The target was bacterial serine acetyltransferase.

Target sequence: MESLYIPTSTIGPGLFIQHGFSTIIAAKSIGENCWINQQVTIGYSRDECPTIGNNVVITAGAKVLGNISIGDNTVIGANAVVVKNVPPNCTVVGVPAYIIKRDGKKTKEEL

Starting binder sequence: MHLLIKLPGLEIELVDDDIAYVYYDGKEYVYFRDEENPDRLFYIKVGDYVFEIFEDGILIRRQ

Predicted structure:
Amino acid sequence: MESLYIPTSTIGPGLFIQHGFSTIIAAKSIGENCWINQQVTIGYSRDECPTIGNNVVITAGAKVLGNISIGDNTVIGANAVVVKNVPPNCTVVGVPAYIIKRDGKKTKEEL
Amino acid sequence: MHLLIKLPGLEIELVDDDIAYVYYDGKEYVYFRDEENPDRLFYIKVGDYVFEIFEDGILIRRQ
Repeated sequence: MESLYIPTSTIGPGLFIQHGFSTIIAAKSIGENCWINQQVTIGYSRDECPTIGNNVVITAGAKVLGNISIGDNTVIGANAVVVKNVPPNCTVVGVPAYIIKRDGKKTKEEL
Repeated sequence: MHLLIKLPGLEIELVDDDIAYVYYDGKEYVYFRDEENPDRLFYIKVGDYVFEIFEDGILIRRQ
């Protein structure tokens, strides 16, 4: 038996969870129209968990941890490890995650 | 697939795309797959939530 745990109480409309197995979604809040794949961990680091904005895509295997904010219209790449705030309109990848696209333009920025 | 979905005060157990057991407010509800709908397996309205369950994913709304 696989599990999908969503201890988050504040969830905006339109949350889509694709496949959903082995996924934990523990956030202070999740905005509207978010997309989350399988084997994703959104959760605590120490005593705090993230705030997820609107129109965020979190792809398979990604980890989003701690008291951080994920800005609107952001894509988190597969297996990325995000432990710092992510500005809106970004695509982040890697371990630890860094920005490869911001406001529609290719870039390479540390978080 | 056998998937357990847990939210605050709510559990949904999906069994082989055919049956969903919903535990809410100390009660158990049973949903059967909608065999006439080729795209959506279940439409579950429970508490403040609406779950639309598809073969490949779950759409959640809170009202």

All structures and binding outcomes described here were computed, and none was measured in an assay.

The first variant combined G57F and I58E, and its predicted affinity fell sharply. In the starting binder, G57 on strand 7 lay lightly against target F16 through H19, while I58 formed a backbone hydrogen bond with target I17. The variant could not be placed reliably on the target. A phenyl ring may have crowded the paired strands, or glutamate may have put charge where a hydrophobic side chain was needed.

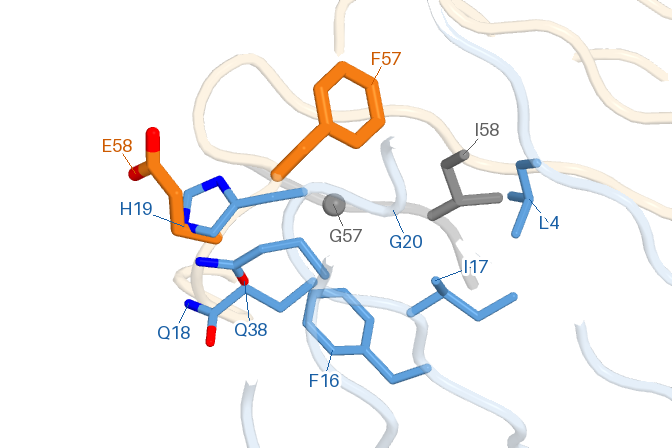
G57F and I58E are overlaid on the earlier design's pose near target F16 through H19, with old side chains gray, new ones orange and target residues blue. Only one of the repeated predictions is pictured each time, with dashes for its possible hydrogen bonds; a bond that most other predictions lack is treated as absent in the text.

H2W, G57I and R62T together gave what was predicted to be a worse binder. Binder H2, on strand 1, had rested against target M1 and paired with the backbone of target E2, while binder R62 had hydrogen-bonded to the backbone of target S9. No dependable complex emerged. Added bulk at position 2 or 57 and the loss of arginine's reach were all plausible causes.

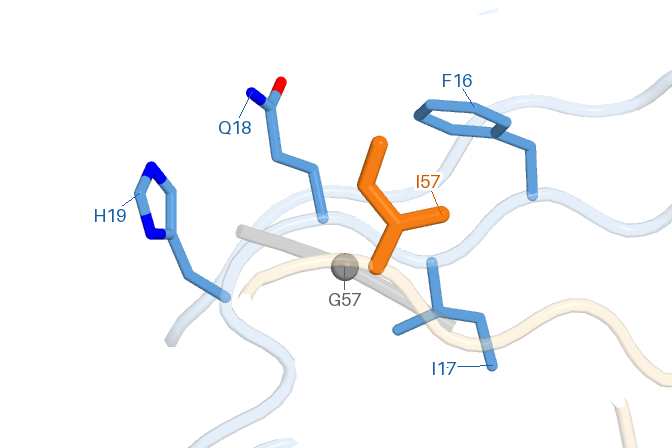
G57I is shown beside target F16, I17, Q18 and H19.

In the D56H, I60T variant, the modelled interaction was weakened. Binder loop residue D56 had shared a backbone hydrogen bond with target H19, and binder I60 had both paired with and leaned on target L15. The new arrangement was uncertain. A smaller, polar threonine may have covered that leucine poorly, although its effect could not be separated from that of D56H.

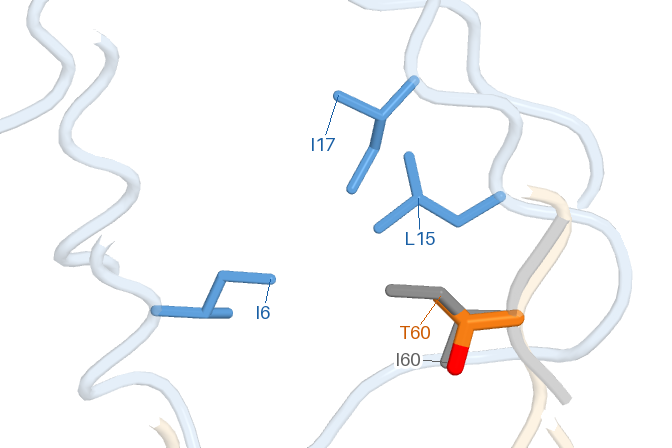
I60T is shown with target I6, L15 and I17.

Pairing I5W with I60M amounted to a large downgrade in predicted binding. The two binder isoleucines had contacted target L4 and L15, respectively, and their replacements left no trustworthy binding geometry. Both new residues were hydrophobic, which suggested that shape, or the strand preference of a β-branched side chain, mattered at one or both sites.

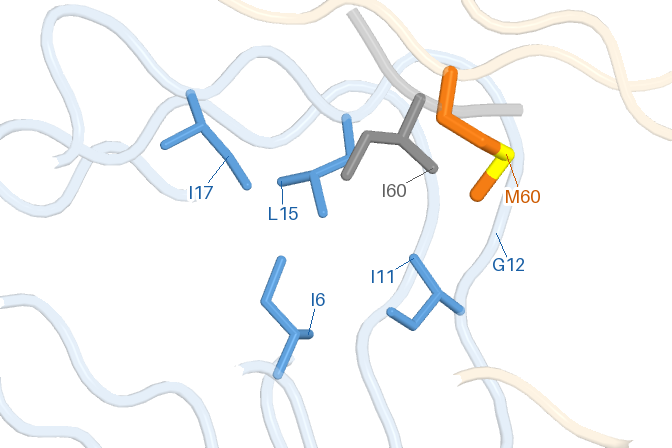
I60M is shown among target I6, I11, G12, L15 and I17.

With K6Q and G47K, the computed grip on the target tightened, and this variant became the parent sequence. Like the lysine before it, binder Q6 on strand 1 formed backbone hydrogen bonds with target L4 and I6 and lay against target Y5. Binder loop position 47 had no lasting target contact before or after. The contacts therefore did not explain the gain.

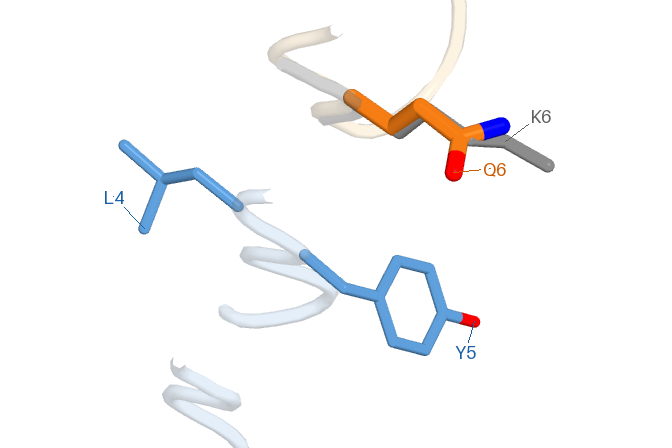
K6Q is shown next to target L4 and Y5.

When Q6K, L7F and D39R were present, the binder's predicted hold loosened. Position 6 kept its contacts, and loop position 39 stayed out of the interface. Binder L7 had touched target I6, whereas F7 also reached target I11, and binder F54 gained a contact with target F16. The added hydrophobic contact evidently did not offset whatever the combination cost.

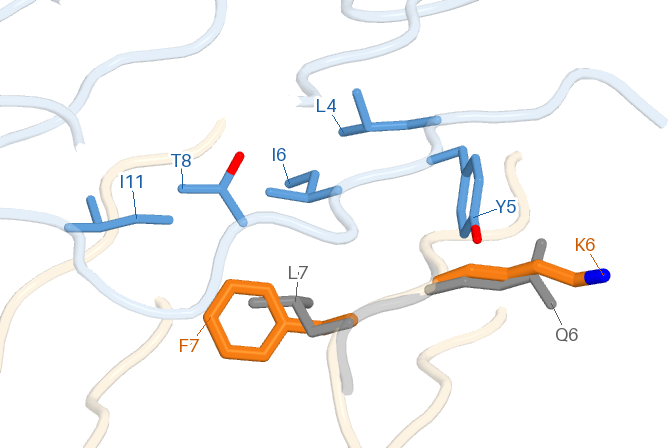
Q6K and L7F are shown with target L4, Y5, I6, T8 and I11.

For a variant carrying just Q6K and L7F, predicted affinity decreased relative to the parent sequence. Binder K6 preserved the strand pairing, and F7 again spanned target I6 and I11. Binder P8 now touched target S9, whose backbone also hydrogen-bonded to binder Y49. D39R was thus not needed for a loss, though the contacts offered no clear cause.

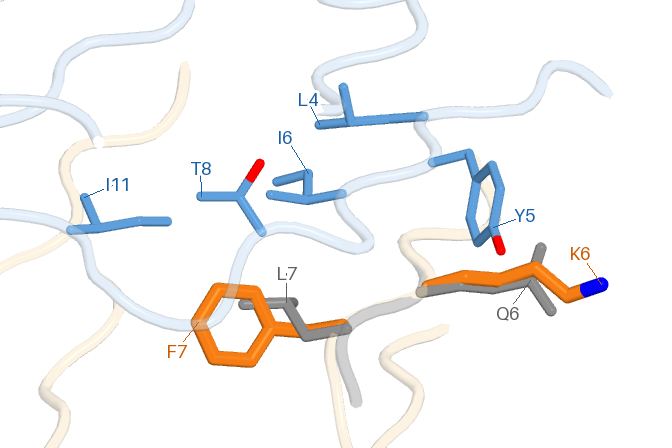
Target L4, Y5, I6, T8 and I11 are drawn around Q6K and L7F.

Q6K with E35R came out of the prediction as a poorer binder. Binder K6 met target L4, Y5 and I6 just as glutamine had, and loop position 35 made no persistent target contact as either residue. Suspicion fell on the lysine shared with the previous two variants, but the charge reversal could also have contributed.

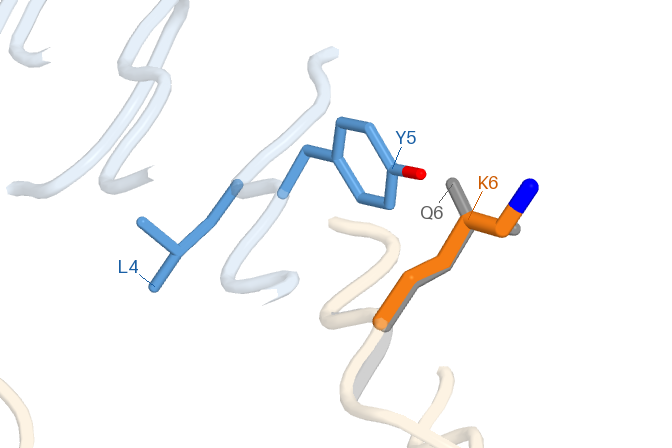
Q6K is shown beside target L4 and Y5.

In the variant combining Q6K, L7F and E35R, the modelled interaction was greatly weakened. Binder K6 retained its partners, F7 added target I11, R35 remained outside the interface, and Y49 again bonded to the backbone of target S9. The drop was larger than for either corresponding pair of mutations, suggesting accumulated costs that the contacts did not reveal.

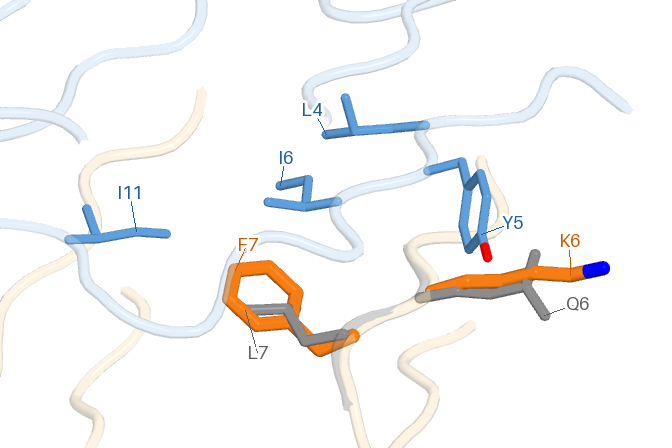
Q6K and L7F appear alongside target L4, Y5, I6 and I11.

I5H, L59F and R62I together were a major downgrade to expected binding. In the parent sequence, binder I5 sat against target L4, binder L59 covered target G14 and F16, and binder R62 only grazed target S9 and I11. The variant had no well-defined placement. Polar histidine may have suited the target leucine badly, or a rigid ring at 59 may have fitted poorly, but no mutation could be singled out.

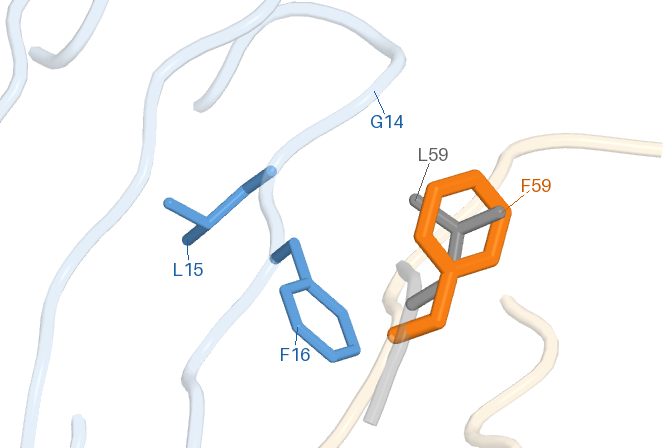
L59F is shown with target G14, L15 and F16.

With Q6K alone, the predicted grip loosened. The backbone bonds to target L4 and I6 and the contact with target Y5 all survived, so the difference presumably lay in the side chain. This comparison isolated a preference for glutamine over lysine at binder position 6. A neutral amide may have been easier to accommodate beside the tyrosine than a positive charge.

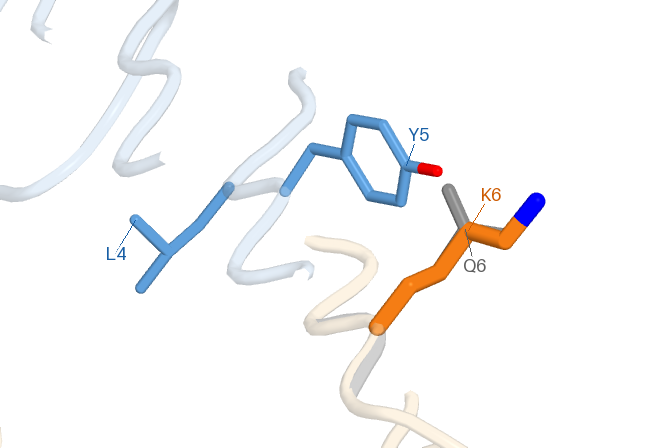
Target L4 and Y5 are drawn next to Q6K.

With L7F as the only mutation, the binder's computed hold slackened. Phenylalanine kept leucine's contact with target I6 and added target I11, while binder P8 picked up target S9. Leucine was therefore preferred despite touching less of the target, perhaps because fitting the larger ring strained the end of strand 1.

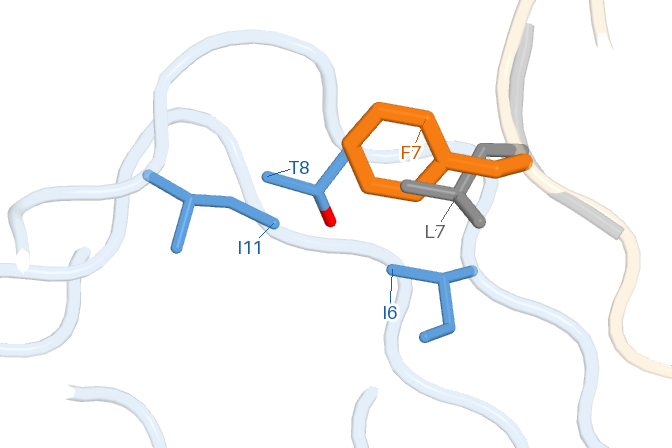
L7F is shown near target I6, T8 and I11.

The G57D variant's predicted affinity decreased steeply. Binder G57 had only skimmed target F16 through H19, yet with aspartate no reliable complex was obtained. Phenylalanine and isoleucine here had also accompanied losses, though alongside other mutations. A lack of room for a side chain, or a need for glycine's backbone freedom, would fit all three better than charge alone.

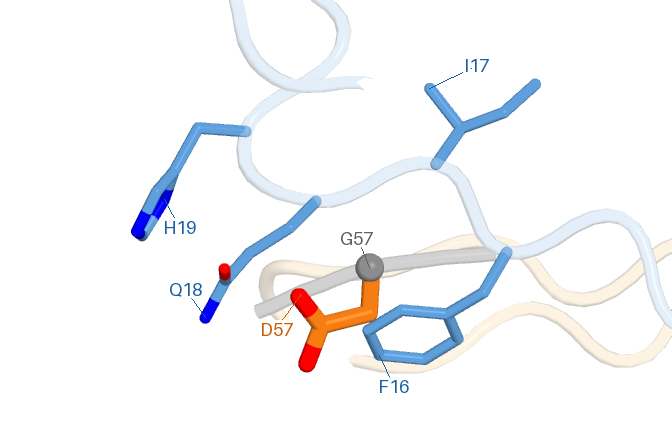
G57D is shown against target F16, I17, Q18 and H19.

F32K, D48G and Y49M together yielded a better predicted binder, and all three entered the parent sequence. Binder position 32 on strand 4 and loop position 48 had no stable target contact in either form. On strand 6, Y49 had brushed target S9 and I11, whereas M49 made no lasting contact. The benefit may have been indirect, for example through glycine easing a turn, but neither the contacts nor a separate variant established its source.

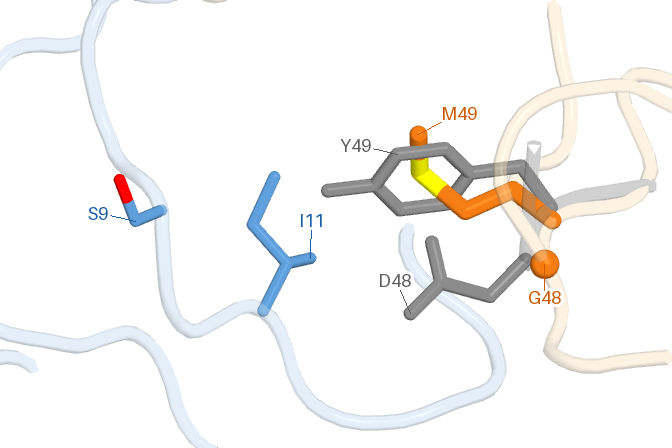
D48G and Y49M are shown with target S9 and I11.

In the E52D variant, the modelled interaction was strengthened, and the mutation was kept in the parent sequence. Binder position 52, on strand 6, did not engage the target as either acid, but binder R62 on strand 7 now rested against target P13. Shortening the side chain by a methylene while retaining its charge may have let nearby residues settle differently.

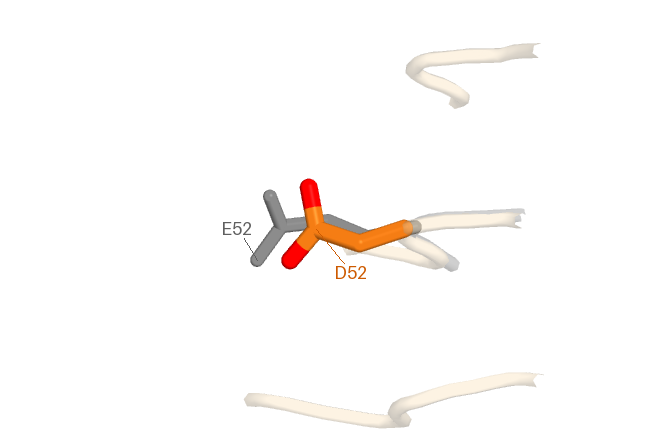
E52D is shown with no target residue close enough to be drawn.

The combination of L3N, L4I and L59F was a severe downgrade to predicted binding. Binder L3 had contacted target E2, S3 and F21, while binder L4 had touched target M1 and paired with the backbone of target E2 and L4. Binder L59 had lain over target G14 and F16. No credible bound arrangement remained. Asparagine may have removed useful hydrophobic contact, and L59F had appeared in an earlier large loss, but the individual effects were unresolved.

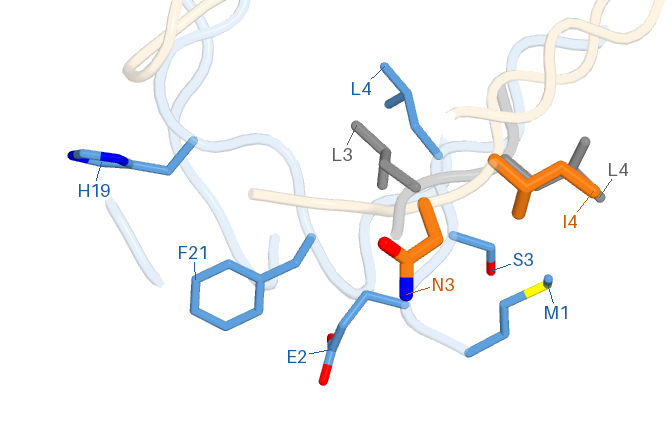
L3N and L4I are shown with target M1, E2, S3, L4, H19 and F21.

The best design carried K6Q, F32K, G47K, D48G, Y49M and E52D. It was predicted to bind far better than the starting binder, with a confidently modelled interface.

Final binder sequence: MHLLIQLPGLEIELVDDDIAYVYYDGKEYVYKRDEENPDRLFYIKVKGMVFDIFEDGILIRRQ

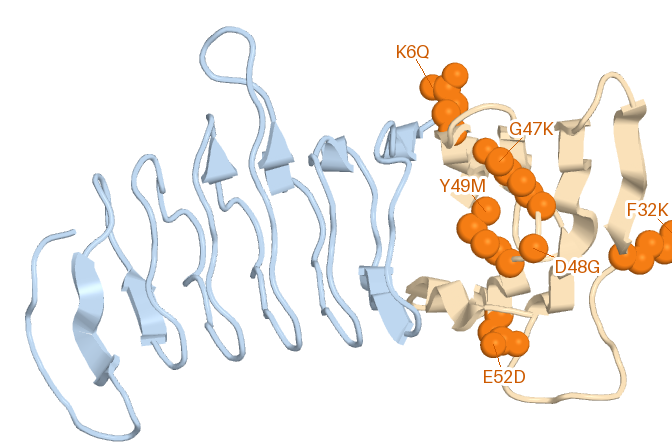
The whole final complex is shown with the target pale blue, the binder pale orange and the side chains that differ from the start as orange spheres.

Overall, the predictions favored a binder that paired two strands with the target's backbone. On strand 1, binder H2, L4 and Q6 hydrogen-bonded along target E2, L4 and I6. On and just before strand 7, binder D56, I58 and I60 bonded along target H19, I17, L15 and G14. Aliphatic side chains supported this pairing, with binder L3 against target F21, I5 against target L4, L7 against target I6, L59 against target F16 and I60 against target L15. At the edges, binder M1 met target E2 and F21, P8 met target P7, and R62 met target P13.

The clearest predicted preferences in the binder came from single mutations: glutamine over lysine at 6, leucine over phenylalanine at 7, aspartate over glutamate at 52, and glycine over aspartate at 57. The changes at 32, 47, 48 and 49 were supported only in combinations, as was the case against aromatic or polar replacements of the other aliphatic interface residues. On that evidence, the predictions favored keeping position 57 free of a side chain, avoiding extra bulk or charge along the paired strands even where it added contacts, and seeking gains through modest changes around the interface.